A tryptophan on a β-strand is the landmark of this site on a DUF2188 domain-containing protein from Actinomadura. Around it lie neighbouring strands, charged loops and a helix with a small nonpolar patch.

The target: MTSTPTSAADAQARLKAEFPGWSIIHSDRGRWWATRGPLLREDLNREASVDADTPEQLAEQIRAVTR

The starting antibody Fv: VH: QVQLVQSGAEVKKPGSSVKVSCKASGGSLYNLRIGWVRQAPGQGLEWVGSVYAALGKTNYARKFQGRVTITADKSSNIAYMELTSLRFEDTAVYYCAREVFPLEPASSGNLVAYMDVWGQGTTVTVSS VL: QSALTQPPSASGSPGQSVTISCTGTYNDVGSFPFVSWYQQHAGKVPKLMIFEVSKRPSGVPDRFSGSKSGNTASLTVSGLQAEDEADYYCSSLDLDYAEWVFGGGTKLTVL

Computed backbone of the complex, before any changes:
Amino acid sequence: MTSTPTSAADAQARLKAEFPGWSIIHSDRGRWWATRGPLLREDLNREASVDADTPEQLAEQIRAVTR
Amino acid sequence: QVQLVQSGAEVKKPGSSVKVSCKASGGSLYNLRIGWVRQAPGQGLEWVGSVYAALGKTNYARKFQGRVTITADKSSNIAYMELTSLRFEDTAVYYCAREVFPLEPASSGNLVAYMDVWGQGTTVTVSS
Amino acid sequence: QSALTQPPSASGSPGQSVTISCTGTYNDVGSFPFVSWYQQHAGKVPKLMIFEVSKRPSGVPDRFSGSKSGNTASLTVSGLQAEDEADYYCSSLDLDYAEWVFGGGTKLTVL
Repeated sequence: MTSTPTSAADAQARLKAEFPGWSIIHSDRGRWWATRGPLLREDLNREASVDADTPEQLAEQIRAVTR
Repeated sequence: QVQLVQSGAEVKKPGSSVKVSCKASGGSLYNLRIGWVRQAPGQGLEWVGSVYAALGKTNYARKFQGRVTITADKSSNIAYMELTSLRFEDTAVYYCAREVFPLEPASSGNLVAYMDVWGQGTTVTVSS
Repeated sequence: QSALTQPPSASGSPGQSVTISCTGTYNDVGSFPFVSWYQQHAGKVPKLMIFEVSKRPSGVPDRFSGSKSGNTASLTVSGLQAEDEADYYCSSLDLDYAEWVFGGGTKLTVL
């Protein structure tokens, strides 16, 4: 049985594995979201949320905010 | 505690542009998402768009796509919203607000978001 | 149309409870919107009252409560006081379009 839906599930699993401190969400119409809530009480402005059309674009944004 | 302070009222002619500022104080703009919400006289709240200052990444409501530009200047700690080709219907109070996305919502893995800190609002009047 | 539907008005006498509904369509906020509620007194800025369906920010009285059933979120104001007279808006994030959606607002009158 083809696993085209699992292709998105595979991408989500890889993103979760690469970015374990992030919640990865794939919306009903295929938008990708990642969020990292408050990091530390004194660093509340360091929480992050990004969204993208593709998992590759999402990963690029996550890397850009975590350097 | 972060506070958002906005620029003063503007009177503009149809067809022109307006640029509203939103300065963060008591904290850095850097990792904030600043959203813009407007309210026409006697009407409800309407989201315009947002910027994530760290990346300069924007999201715009489809209604405003092509007429709005939202930016953040990290060095001055100010976010801006510029709306072009103004019409009478753009007359409104424009608020900036901090958009918050908590990390581990208890619900079903869906993303949780809200706006907790609001600027005082900037009245933009479009009249001939 | 991406909309959260609220009744345009609601009313109650002091000491009573009033519930304001907020109903989403499936395509706008999914089946279980993460609704936040905002209070706006005339001439004032909106204030966050409820987030994540039912959570209150620090400083919001516990007579304000939120709940959800299906596609409908509810704000309940118990022990109604004159100062509760205001406009109330629900809001949620549409994950597919990356847009915030607000309800049309409910004017709460204390009789």

Every structure here was computed, and every effect on binding was a judgement drawn from a model's rating of the interface, not a measurement. Numbering is sequential along each chain, and residues marked heavy or light are the antibody's.

At the start, light Leu93, Leu95 and Ala98 and heavy Leu111 surrounded target Trp33. Heavy Tyr52 and Leu55 covered the helix around target Val65, heavy Lys57 formed a salt bridge with target Asp51, and light Asp96 hydrogen-bonded to the target's Ser27–Arg29 stretch. This was the first baseline, the design each variant was built on and compared with until a better one replaced it.

Heavy Leu103→Met/Leu111→Tyr was predicted to be strongly deleterious. In CDR-H3, Leu103 had rested on target Arg36 and Gly37, and Leu111 on target Ile25, Trp33 and Thr35. Tyrosine may have been too bulky there, but the model could not place the variant reliably, so the cause stayed open.

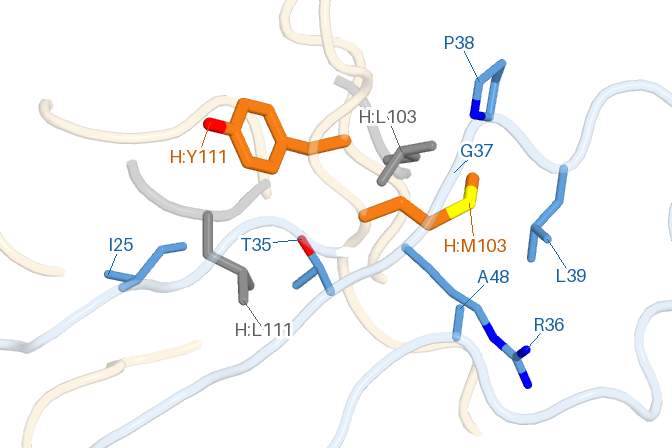
Heavy Leu103→Met/Leu111→Tyr near target Ile25, Thr35, Arg36 and Gly37, with old side chains gray, new ones orange and target residues blue. Only one of the repeated predictions is pictured each time, with dashes for its possible hydrogen bonds; the text goes by what most predictions agree on, which may be fewer bonds.

Heavy Tyr52→Trp with light Asn27→Leu/Leu95→Val/Asp96→His was far less likely to bind, by the model, and had no trustworthy pose. Light Asn27 had only grazed the target, but the others were well engaged: heavy Tyr52 with target Ala48, Val50 and Val65, light Leu95 with target Trp33, and light Asp96 with target Ser27 and the backbone of Asp28 and Arg29. Histidine would be a poor mimic of a carboxylate accepting those hydrogen bonds.

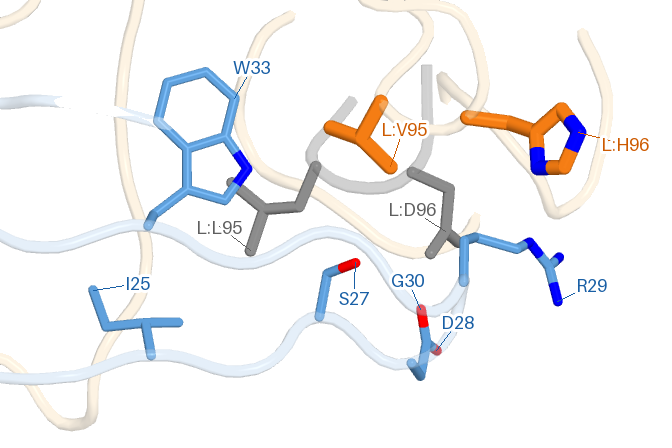
Light Leu95→Val/Asp96→His beside target Ser27, Asp28, Arg29 and Trp33.

For heavy Phe101→Asn/Leu103→Ser, the prediction was strongly deleterious. Side chains that had packed against target Ser49, Arg36 and Gly37 became small and polar. The docking turned uncertain, plausibly because too little nonpolar surface remained.

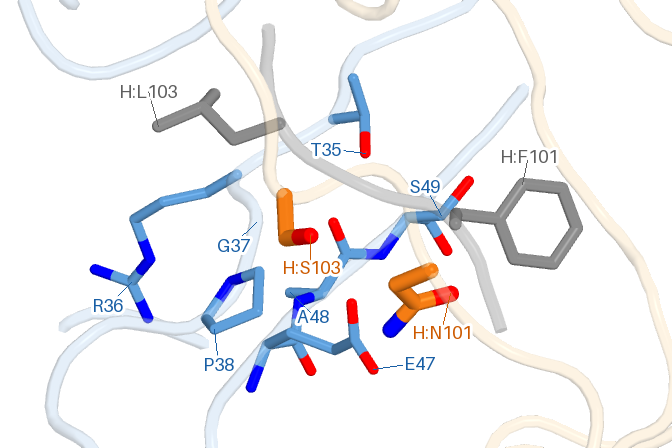
Heavy Phe101→Asn/Leu103→Ser, overlaid on the baseline pose, near target Arg36, Gly37 and Ser49.

The variant heavy Val100→Pro/Phe101→Ile was much less likely to bind, by the model. Val100 had merely brushed target Glu47, while Phe101 lay on target Ser49. Proline restricts the backbone and could have bent the loop, though no dependable pose emerged to show it.

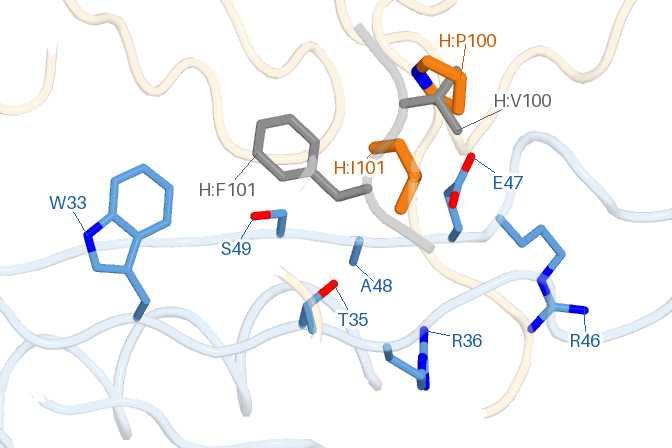
Heavy Val100→Pro/Phe101→Ile, overlaid on the baseline pose, near target Trp33, Glu47 and Ser49.

Heavy Arg33→Asn/Leu111→Glu was predicted to be highly deleterious, leaving the binding mode unresolved. Arg33, in CDR-H1, had reached the backbone of target Ser49, perhaps too far for asparagine. Glutamate also put a charge where leucine had met target Ile25 and Trp33.

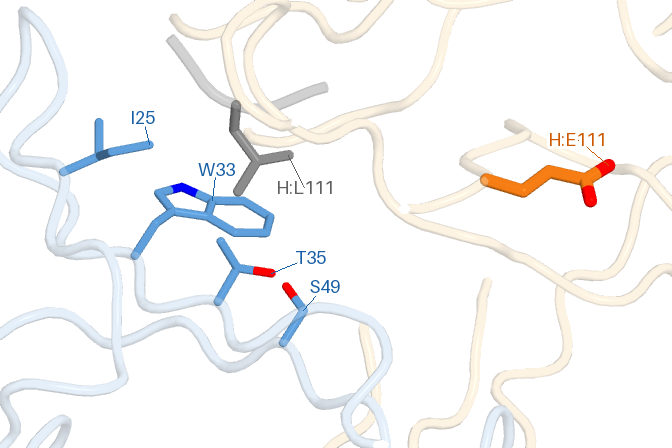
Heavy Leu111→Glu, overlaid on the baseline pose, among target Ile25, Trp33 and Thr35.

Heavy Ala54→Phe/Phe101→Ile/Pro102→Leu/Leu103→Pro was predicted to be strongly beneficial and became the baseline. In CDR-H2, Phe54 reached target Arg46 and Val65, where alanine had made no lasting contact. Ile101 kept target Ser49 and added Trp33, although heavy Leu111 lost that ring. Leu102 packed against target Gly37 and Glu47, and Pro103 added target Thr35 to its predecessor's contacts. Broader packing probably helped, but no single edit could be credited. Since Ile101 appeared here too, its earlier setback likely reflected its neighbours.

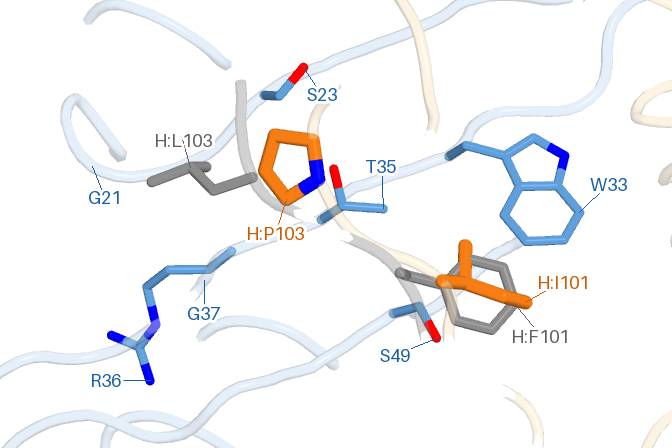
Heavy Phe101→Ile/Leu103→Pro against target Trp33, Thr35, Arg36, Gly37 and Ser49.

With heavy Lys57→Arg and light Leu95→Val, binding became far less likely, by the model, and no convincing pose remained. Lys57 had paired with target Asp51 while close to the like-charged target Arg31, a setting that might not suit a larger cation. Valine, shorter than leucine and branched nearer the backbone, might have fitted target Trp33 poorly.

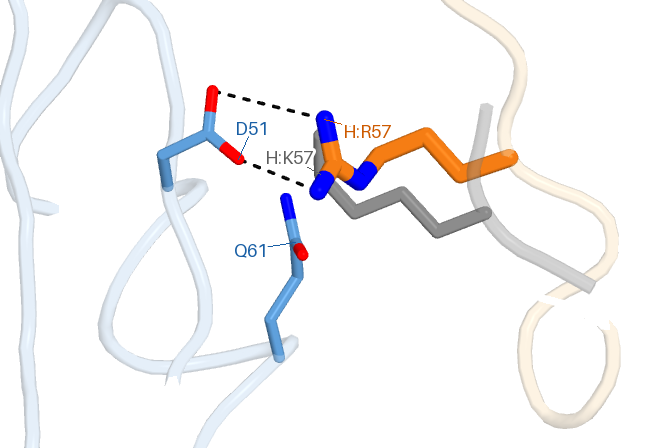
Heavy Lys57→Arg near target Asp51 and Gln61.

Heavy Ile101→Leu with light Leu95→Arg was predicted to be neutral, so the baseline stood. Leu101 still touched target Trp33 and Ser49. Arg95 preserved both the backbone hydrogen bond to target Trp33 and the packing against it, suggesting that a long side chain could serve there even when charged.

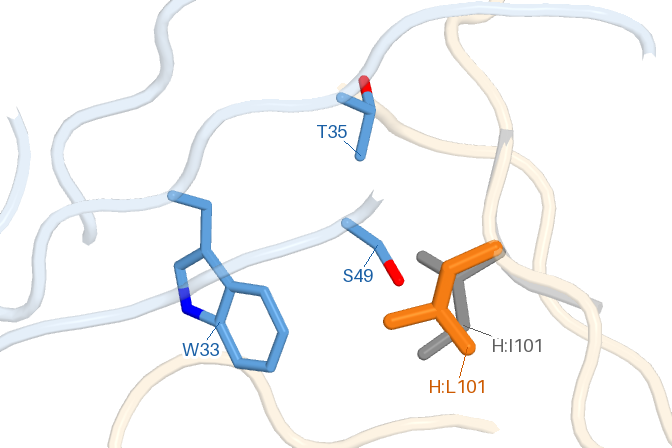
Heavy Ile101→Leu beside target Trp33, Thr35 and Ser49.

Heavy Ser108→Pro/Gly109→Asn was more likely to bind, by the model, and was carried forward. These CDR-H3 positions had hardly engaged the target. Now the backbone of Pro108 hydrogen-bonded to target Ser23, and Asn109 to target Lys16, though heavy Ile101 slipped off target Trp33. The new bonds or a stiffer loop could have accounted for the gain.

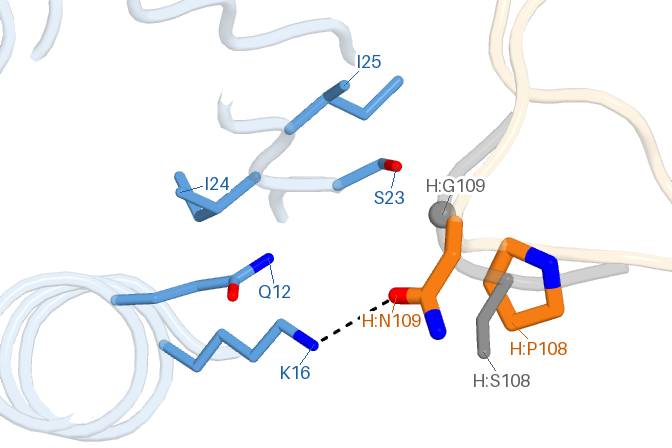
Heavy Ser108→Pro/Gly109→Asn near target Lys16, Ser23, Ile24 and Ile25.

The pairing of heavy Asn110→Arg with light Leu93→Phe was predicted to be strongly deleterious. Arg110 only skimmed target Ile25, much as asparagine had, and Phe93 still lay against target Trp33. Farther off, heavy Phe54, Leu55 and Lys57 lost some packing, while heavy Arg33 gained a salt bridge to target Asp51. These mixed changes did not explain so large a drop.

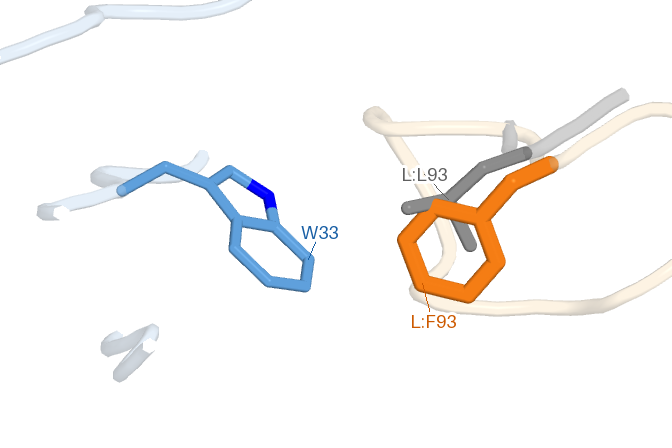
Light Leu93→Phe beside target Trp33.

Heavy Phe54→Leu/Val100→Arg was predicted to be beneficial and took over as the baseline. Leu54 kept target Val65 but gave up Arg46. Arg100, at a position that had lacked a stable contact, lay along target Glu47 and formed a salt bridge with it, and heavy Ile101 regained target Trp33. The charge pair was an appealing explanation, but it was never tested alone.

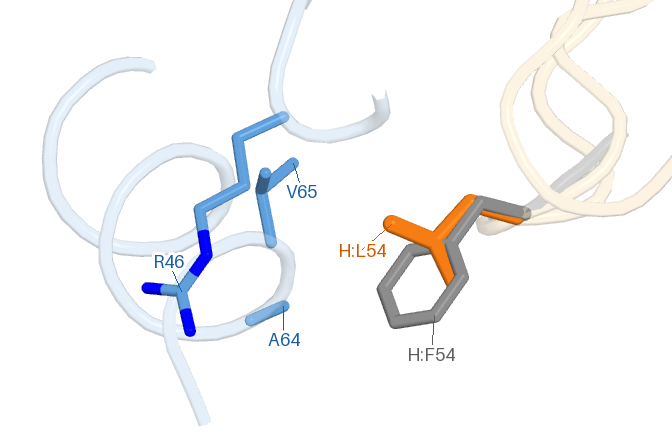
Heavy Phe54→Leu near target Arg46, Ala64 and Val65.

Heavy Leu111→Ile with light Val29→Gly left binding about as likely as before, by the model, and was not kept. Ile111 spread from target Ile25 onto Trp33 and Thr35, while heavy Tyr52 lost target Ala48. Light position 29 made no persistent contact either way. Either aliphatic isomer seemed to suit heavy position 111.

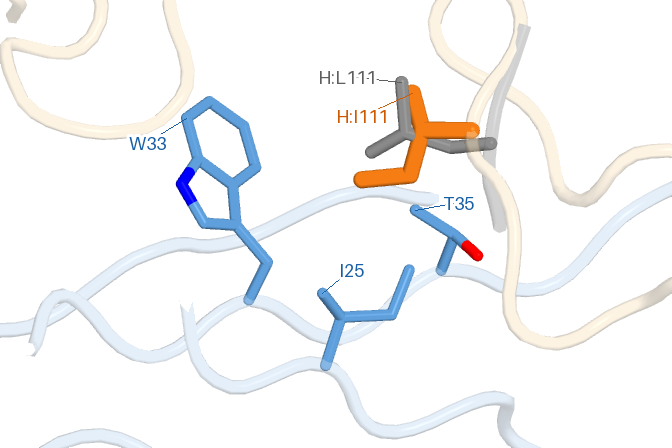
Heavy Leu111→Ile against target Ile25, Trp33 and Thr35.

For heavy Pro108→Ser/Val112→Ser, the predicted effect was neutral, and the baseline stayed. Heavy position 112 remained without a firm contact. Restoring Ser108 removed the hydrogen bond to target Ser23, and heavy Asn109 let go of target Lys16. Neither bond therefore looked essential, which weakened them as the explanation for the earlier gain.

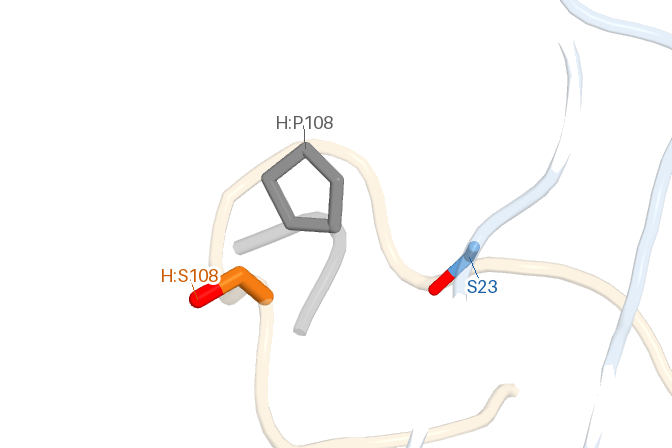
Heavy Pro108→Ser beside target Ser23.

Heavy Leu102→Ile/Leu111→Arg with light Ser31→Asp/Leu93→Tyr came out far less likely to bind, by the model. The pose shifted: Ile102 moved from target Glu47 to Ala48, and Arg111 abandoned target Ile25. Light Asp31 lost the backbone hydrogen bond that serine had made to target Asp28, possibly through charge repulsion. Light Tyr93 stayed on target Trp33, so touching that ring was apparently not enough.

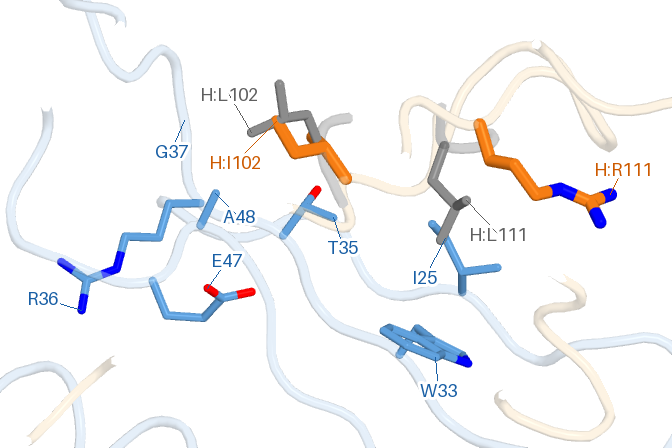
Heavy Leu102→Ile/Leu111→Arg near target Ile25, Trp33, Glu47 and Ala48.

Heavy Leu55→Arg with light Asp96→Ala was predicted to be severely deleterious, and the model could not settle on a pose. Arginine brought a charge to where leucine had covered target Gln61, Ala64 and Val65. Alanine removed the carboxylate facing target Ser27–Arg29. Either change could have undone the interface.

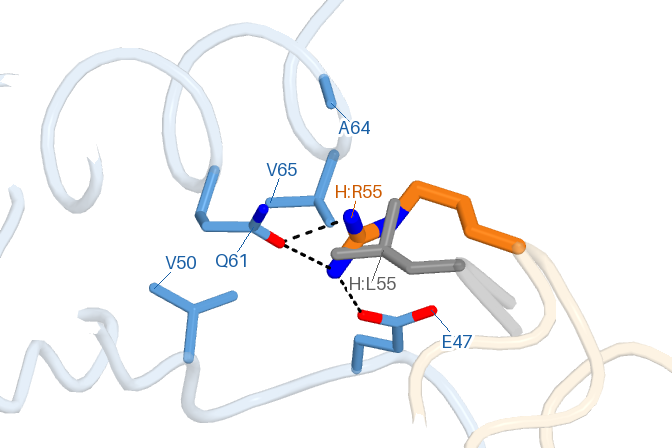
Heavy Leu55→Arg near target Gln61, Ala64 and Val65.

The best design overall carried heavy Ala54→Leu/Val100→Arg/Phe101→Ile/Pro102→Leu/Leu103→Pro/Ser108→Pro/Gly109→Asn and the original light chain. It had a confidently modelled interface and was far more likely to bind than the start, by the model.

Its sequence: VH: QVQLVQSGAEVKKPGSSVKVSCKASGGSLYNLRIGWVRQAPGQGLEWVGSVYALLGKTNYARKFQGRVTITADKSSNIAYMELTSLRFEDTAVYYCARERILPEPASPNNLVAYMDVWGQGTTVTVSS VL: QSALTQPPSASGSPGQSVTISCTGTYNDVGSFPFVSWYQQHAGKVPKLMIFEVSKRPSGVPDRFSGSKSGNTASLTVSGLQAEDEADYYCSSLDLDYAEWVFGGGTKLTVL

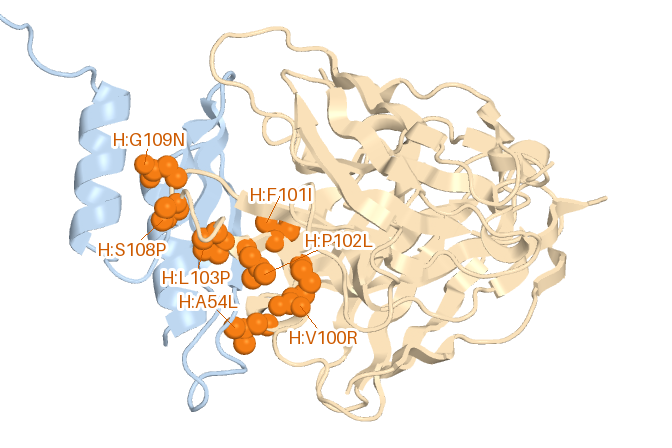
The final complex, with the target pale blue, the antibody pale orange and side chains that differ from the start as orange spheres.

The predictions favored nonpolar cover on the target's strands and helix. Target Trp33 was well served by light Leu93, Ala98 and a long side chain at light 95, along with isoleucine or leucine at heavy 101. Target Ile25 suited leucine or isoleucine at heavy 111, the Thr35–Arg36 stretch took heavy Pro103, and the patch around target Val65 took heavy Tyr52, Leu54 and Leu55. Around that core, the model favored matched polar partners: heavy Arg100 for target Glu47, heavy Arg33 for target Ser49, heavy Lys57 and Asn59 for target Asp51, and light Asp96 for target Ser27–Arg29.

Because edits always came in groups, the cautions are provisional. The predictions argued against charge at heavy 55 or 111, tyrosine at heavy 111, small polar residues at heavy 101 and 103, aromatics at light 93, valine at light 95, and giving up light Asp96.